Interviewer: The target is a DUF222 domain-containing protein from Acidimicrobiales.

Target sequence: MLSFERRMATAMIGTDDEQVRRDVVAFVDGSLAAMPEVLRFGIASIGIGADAWDRARHLGRPGEAEATLAWIEDHPIGLVRQWARAIRSLVLFAENEMLEASAASSLG

Starting nanobody, numbered sequentially: EVQLVESGGGLVQAGGSLRLSCAASGSTDPSFYVGWYRQAPGKQRVVVASIIFFGFELYSNSVKGRFTISRDNAKNTVYLQMNSLKPEDTAVYYCWLMESPYLNYWGQGTQVTVSS

Predicted structure:
């Protein structure tokens, strides 16, 4: 999982529960690794480009994560928006899965 | 605006099978993400399965190997094939469609009841 992918996925997580946050990131990493090689490469390539563009906008430093996330989700280039949509769908799936697993565990 | 109508729910014995259908109408697009959620009595709505970019399929661990999501873009319909059903699969099943990260559509739900 690339640094920019992790940073954006982390910014998308809606809970402050550190264990859930770690589990969501692990799920996203595993899901990306399980993808067909061409698809994984395409996702990585778009993310590298978006990260470079974000750093260019900020004199070589990465922007604040939540601001960068808003910028990529509203980006004029459709591939950048689709990248954000893809990462968000993995995060949302994982959050919901972790909430279901947690509820089942506590009910016992 | 998109409208989703689920069908195919019902009562089935444990170990049985059901196939849910979700007909989408309105301003739909094959690039929209689709999925199924479920809500058991007294519990929150949770994800079951989805189809995201390039047809990549995601499944809840509780249904992997038993449920299969599929999509027929020509019919604008999403399916959930549910095999080896268990009583814990009893829930209202909701079709879900995502136009954008901030714009989602839900169906009315269809009841699935699995008797032991």
């Amino acid at each position: 999982m690339l640094s920019f992918e992790r940073r954006m996925a982390t910014a998308m997580i809606g809970t402050d529960d550190e264990q859930v946050r770690r589990d969501v990131v692990a799920f996203v990493d595993g899901s990306l690794a399980a993808m067909p090689e061409v698809l994984r490469f395409g996702i990585a390539s778009i993310g590298i480009g978006a990260d470079a563009w974000d750093r260019a906008r900020h004199l070589g430093r990465p922007g604040e994560a939540e601001a960068t996330l808003a910028w990529i989700e509203d980006h004029p280039i459709g591939l950048v928006r689709q990248w954000a949509r893809a990462i968000r769908s993995l995060v949302l799936f994982a959050e919901n899965e972790m909430l279901e697993a947690s509820a089942a565990s506590s009910l016992g | 605006e998109v409208q989703l109508v689920e069908s195919g729910g019902g009562l089935v014995q444990a170990g049985g099978s059901l196939r849910l259908s979700c007909a989408a109408s309105g301003s739909t697009d094959p690039s929209f993400y689709v999925g199924w959620y479920r809500q058991a009595p007294g519990k929150q709505r949770v994800v079951v399965a989805s189809i995201i970019f390039f047809g990549f399929e995601l499944y809840s661990n509780s249904v992997k190997g038993r449920f299969t999501i599929s999509r027929d873009n020509a019919k604008n319909t999403v399916y959930l094939q549910m095999n080896s059903l268990k009583p814990e699969d009893t829930a209202v099943y909701y079709c879900w469609l995502m136009e954008s990260p901030y714009l989602n559509y839900w169906g009315q739900g269809t009841q699935v009841t699995v008797s032991s």

Designer: Every structure and outcome here is a computed prediction, with no laboratory measurement behind it.

Interviewer: The first round changes the binder with I52M, L58F and E99D. What happens?

Designer: The combination is predicted to be harmful. In CDR2, I52 and L58 both rest against the target's L90, and L58 also meets F93, while E99 in CDR3 only grazes R85. The variant has no reliable pose. Longer or bulkier side chains may fit that hydrophobic patch poorly, but no mutation is tested alone.

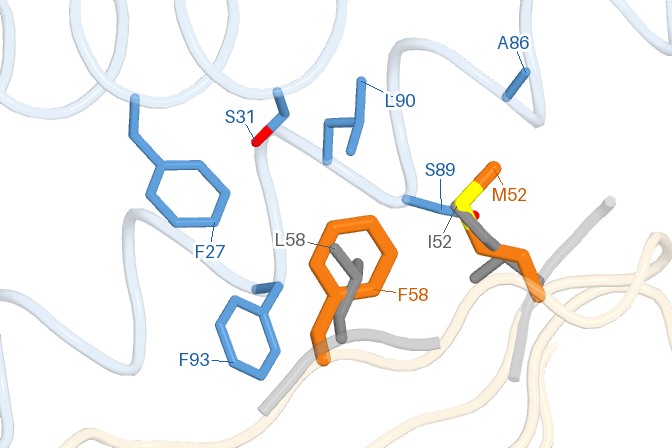
L58F and I52M near target L90 and F93, with old side chains gray, new ones orange and target residues blue. Each close-up shows one of several predicted models, with close polar atoms joined by dashes; a bond that most other predictions lack is treated as absent in the text.

Interviewer: What about F53L, F56L and P101Q?

Designer: They are predicted to be harmful, with no dependable placement on the target. Binder F53 normally covers target M35, L39, I43 and A86, F56 adds to M35, and P101 lies against R85 and R88. Losing both aromatic rings may leave too little hydrophobic contact.

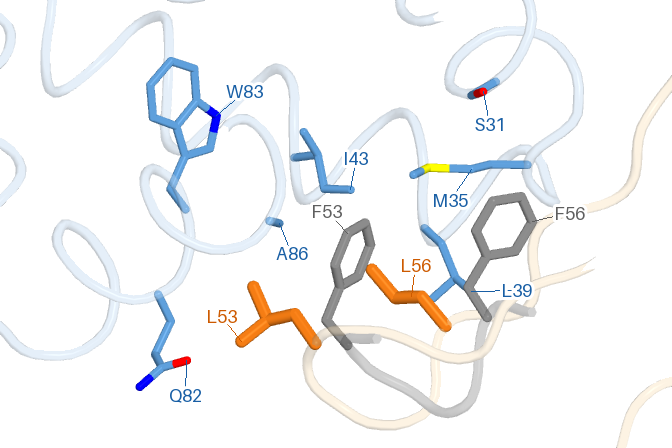
F53L and F56L beside target M35, L39, I43 and A86.

Interviewer: And F32L, F53M and Y102F?

Designer: These come out as harmless, though no better, so the template stays. Binder M53 keeps target I43 and A86 but releases M35 and L39. F102 lacks the hydroxyl for Y102's hydrogen bond to target E73, and binder S31 loses its backbone bond to R85. Position 32, in CDR1, still just brushes R85. Those lost contacts seem dispensable here.

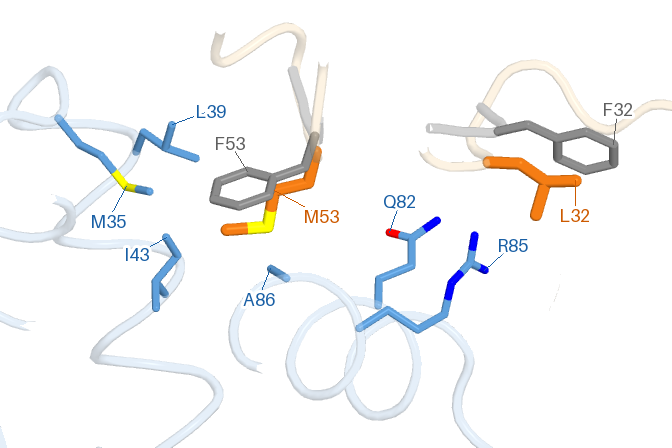
F53M and F32L with target M35, L39, I43, R85 and A86.

Interviewer: How do S31R, Y33V and Y102W fare?

Designer: Harmless is the prediction, and none is kept. Binder R31 retains the backbone bond to target R85 and reaches Q82. The smaller V33 holds R85 and S89 but drops A86, and W102 leans on E73 instead of hydrogen bonding to it. The gains and losses may simply cancel.

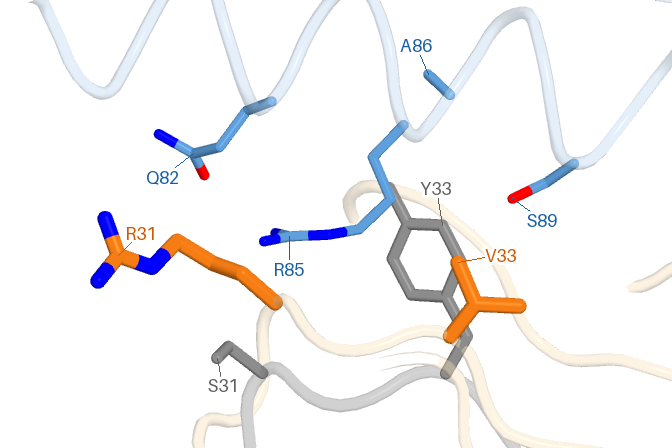
Y33V and S31R near target Q82, R85, A86 and S89.

Interviewer: What comes of F53P with F56Y?

Designer: The pair is predicted to be very helpful and becomes the template. Binder P53 sits against target R85 and A86, giving up M35, L39 and I43. Its neighbor F54, which had only L39, gains contacts including I43, Q82 and A86, while Y56 spans M35 and L39. Binder S31's backbone bond and Y33's packing with R85 both go. Proline may shape the loop so that F54 settles deeper, although the credit belongs to both mutations together.

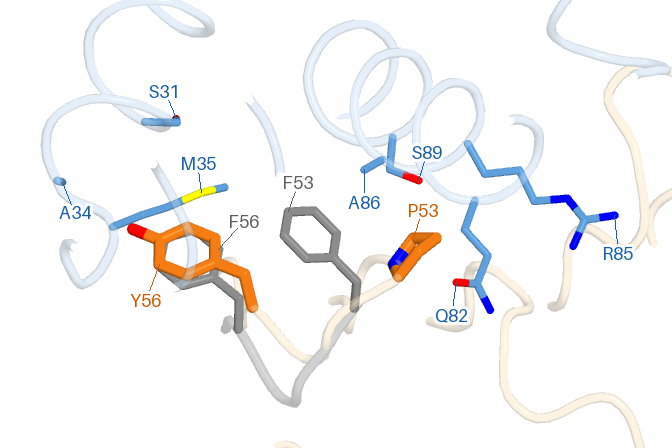
F53P and F56Y with target M35, R85 and A86.

Interviewer: On that template, what do S31T, F54L and Y59W do?

Designer: They are predicted to be very harmful. Binder F54 nestles among target L39, I43, I46, L79, Q82, W83 and A86, whereas leucine retains only L39. Binder I52 also loses L90. T31 picks up Q82, and W59 hardly reaches F93. The likeliest cause is an underfilled hydrophobic pocket.

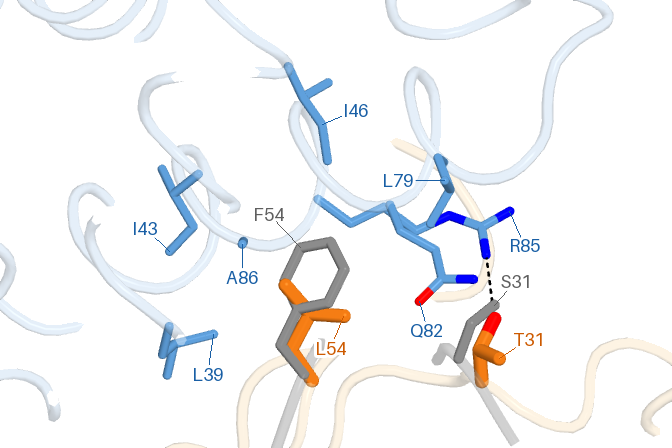
F54L and S31T among target L39, I43, I46, L79 and Q82.

Interviewer: Next come P30D, G55D and N104G.

Designer: This set is predicted to be helpful, and all three carry forward. None of the original residues touches the target consistently. Afterward, binder D30 makes a backbone hydrogen bond to target R85, while D55 and G104 stay out of contact. Binder S50 gains F93, but V46 loses E100, and E99 loses a backbone bond to R85. The benefit could come indirectly from loop shape.

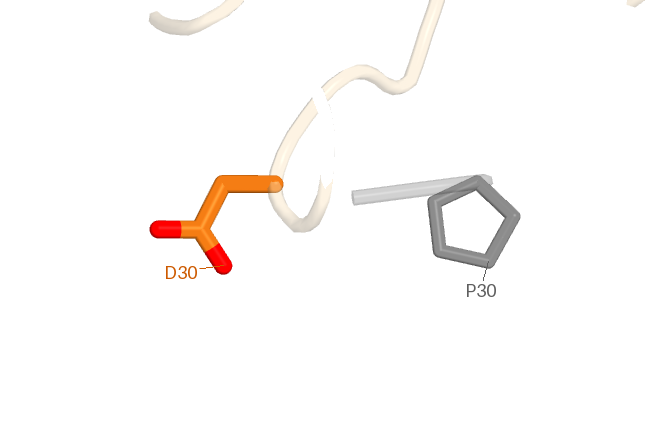
P30D with the old binder laid onto the new pose and no target residue close enough to draw.

Interviewer: What is the outcome for S50L and P53H?

Designer: Very harmful, by prediction, and the pose becomes uncertain. Binder S50 fits against target F93, and P53 against R85 and A86. Both replacements are larger and may crowd the target helix, and histidine also gives up proline's backbone constraint.

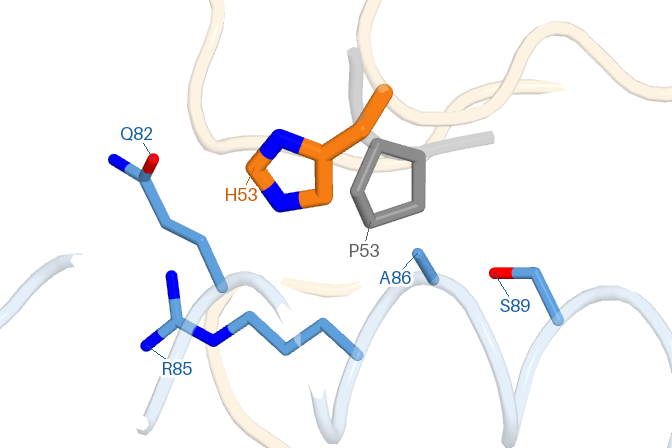
P53H near target Q82, R85, A86 and S89.

Interviewer: How about F32L with Y56D?

Designer: That is predicted to be very harmful, leaving no convincing pose. Binder F32 now lies on target R85, and Y56 covers M35 and L39. A short, charged aspartate is a poor match for those greasy side chains. F32L was tolerated earlier, which points toward Y56D, but that template was different.

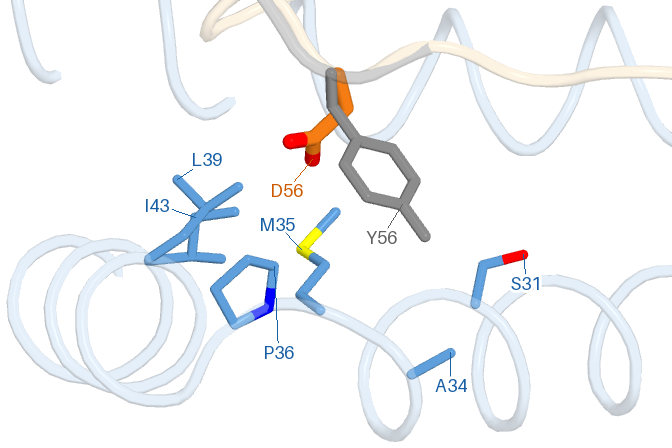
Y56D near target M35 and L39, with the variant laid onto the earlier design's pose.

Interviewer: And F54L with Y56P?

Designer: The prediction is very harmful, with no settled binding position. Both binder rings that meet target L39 disappear, including the one reaching I43 and W83. That plausibly strips the hydrophobic patch of its cover, and another proline may distort CDR2.

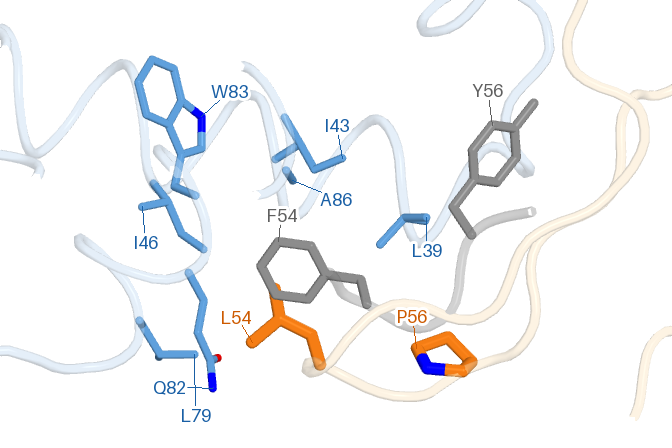
F54L and Y56P with target L39, I43, Q82, W83 and A86.

Interviewer: What do T28I, D29S and V34L bring?

Designer: They are predicted to be helpful and join the template. These CDR1 positions make no lasting target contact before or after. Elsewhere, binder R45 gains a backbone hydrogen bond to target N96, V46 regains E100 and P101 meets E73, while D30 loses its bond to R85. The binder may be seated a little differently, but the contacts don't reveal why.

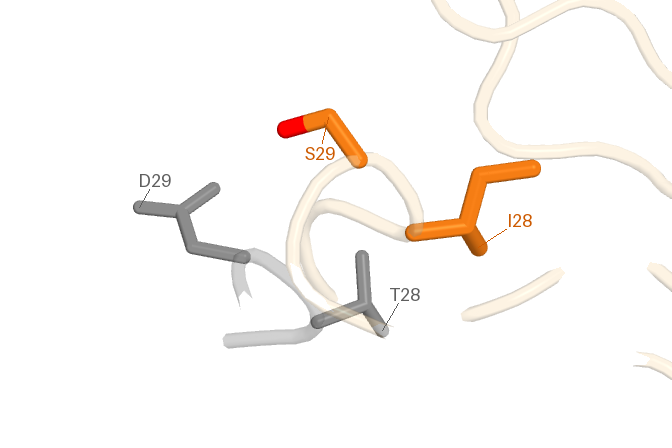
T28I and D29S, with no target residue close enough to draw.

Interviewer: Now take F32W, Y56K and Y59N.

Designer: Together they are predicted to be very harmful, and no trustworthy pose emerges. Binder F32 rests on target R85, while Y59 only skims F93 and E97. Lysine at 56 brings a charge to M35 and L39, as aspartate did, so that patch may dislike either sign. The bulkier W32 could also contribute.

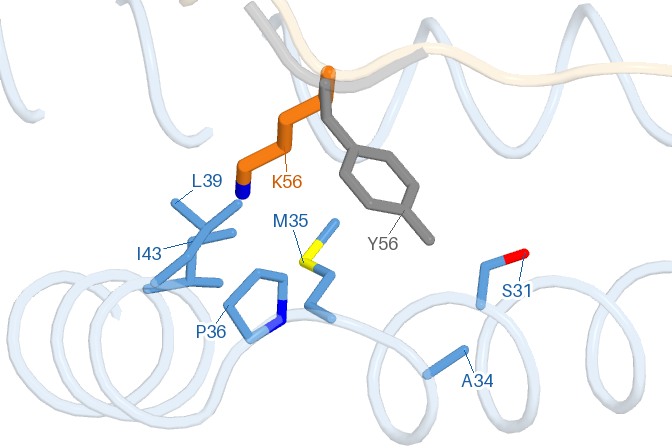
Y56K near target M35 and L39, with the variant laid onto the earlier design's pose.

Interviewer: What happens with Y33I, Y59V and M98I?

Designer: The trio is predicted to be very harmful. Binder position 33 shifts from target S89 to R85, and position 98 in CDR3 trades packing on L92 for a backbone bond to R85. V59 stays peripheral. Binder F32 loses R85, and framework residues Y37 and R45 lose their contacts with target N96. Extra F54 packing on I46 and W83 apparently cannot compensate.

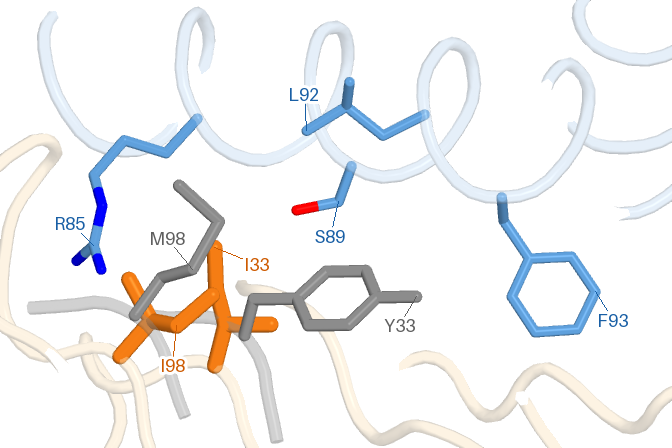
Y33I and M98I near target R85, S89, L92 and F93.

Interviewer: And F32L with Y33L?

Designer: These are also predicted to be very harmful. Binder L32 actually touches more, packing on target R85, R88 and L92 with a backbone bond to S89, and L33 adds L92 to S89. However, binder R45 and V47 both lose their backbone bonds to target N96, and Y37 swaps packing there for a hydrogen bond. The new CDR1 contacts may come at the expense of the framework's fit.

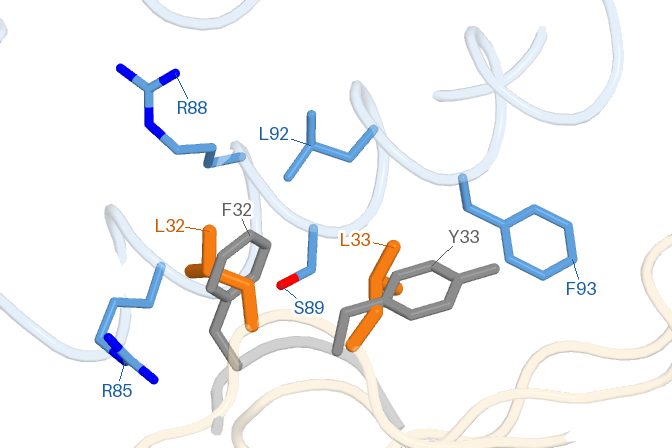
F32L and Y33L near target R85, R88, S89 and L92, with the old binder laid onto the new pose.

Interviewer: Where do Y33P and Y56I land?

Designer: On the harmful side, in the prediction. Binder P33 scarcely reaches target S89, and I56 keeps M35 but loses L39. Binder Y37 and R45 again let go of N96, and M98 leaves L92, despite gains such as I52 meeting A86. Isoleucine is suitably hydrophobic but probably too short to span the patch.

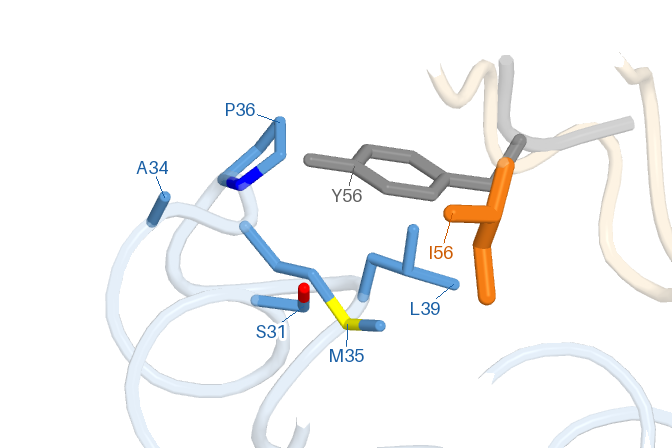
Y56I beside target M35 and L39.

Interviewer: What about Y33G, F54V and P101L?

Designer: They are predicted to be very harmful. Binder G33 has no side chain to meet target S89, V54 keeps only L39, and L101 exchanges E73 for L92 while holding R88. The Y37 and R45 contacts with target N96 vanish again. Valine, like leucine, seems too small for the pocket at 54.

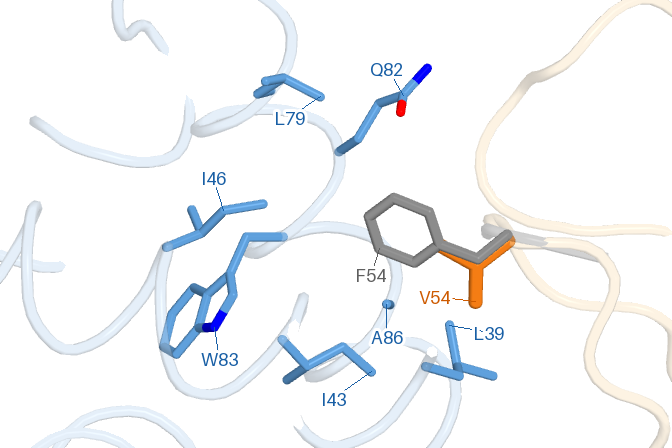
F54V among target L39, I43, Q82 and A86.

Interviewer: And F32Y, F54Y and Y59D?

Designer: This combination is predicted to be very harmful and yields no credible pose. Tyrosine adds a hydroxyl both at binder 32, against target R85, and at 54, where burying it near L39 and I43 could be costly. D59 also puts a negative charge near target E97. Any of these could be responsible.

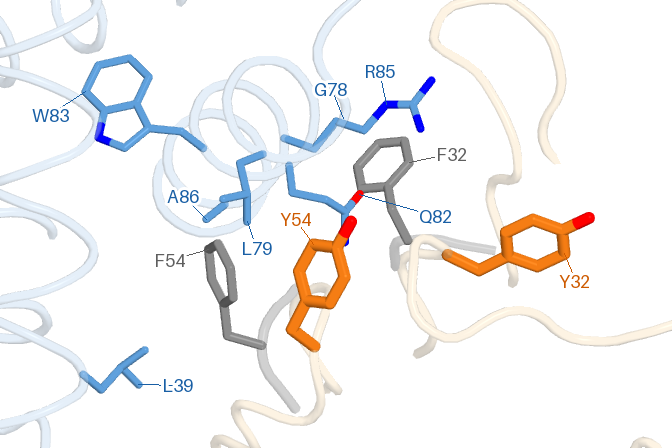
F54Y and F32Y near target L39, W83 and R85, with the variant laid onto the earlier design's pose.

Interviewer: Which design is best overall?

Designer: The template carrying T28I, D29S, P30D, V34L, F53P, G55D, F56Y and N104G. It is predicted to be far better than the start, with a confidently modelled interface.

Its sequence: EVQLVESGGGLVQAGGSLRLSCAASGSISDSFYLGWYRQAPGKQRVVVASIIPFDYELYSNSVKGRFTISRDNAKNTVYLQMNSLKPEDTAVYYCWLMESPYLGYWGQGTQVTVSS

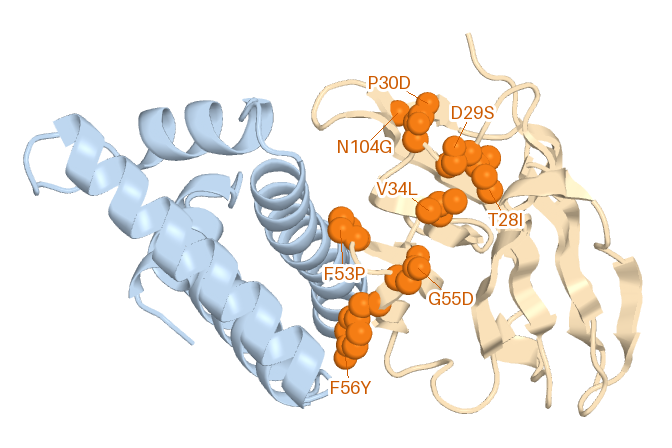
The whole final complex, with the target pale blue, the binder pale orange and side chains that differ from the start as orange spheres.

Interviewer: So what does this target want from a binder?

Designer: The predictions favor a hydrophobic CDR2. That means compact P53 against target R85 and A86, phenylalanine at 54 among L39, I43, Q82 and A86, and tyrosine at 56 across M35 and L39. Aliphatic I52 and L58 cover target L90, with L58 and small S50 meeting F93.

They also favor keeping the framework against the target's helix, with binder Y37, R45 and V47 at N96, V46 at E100 and N61 at E97. Aromatic F32 and Y33 meet R85 and S89, while M98 rests on L92 and P101 on E73 and R88.

Avoid shrinking 54 or adding a hydroxyl there, placing a charge at 56, enlarging 50 and 53 in this template, or replacing its Y33, which repeatedly coincides with lost N96 contacts. Because the mutations come in groups, each of these preferences is an inference.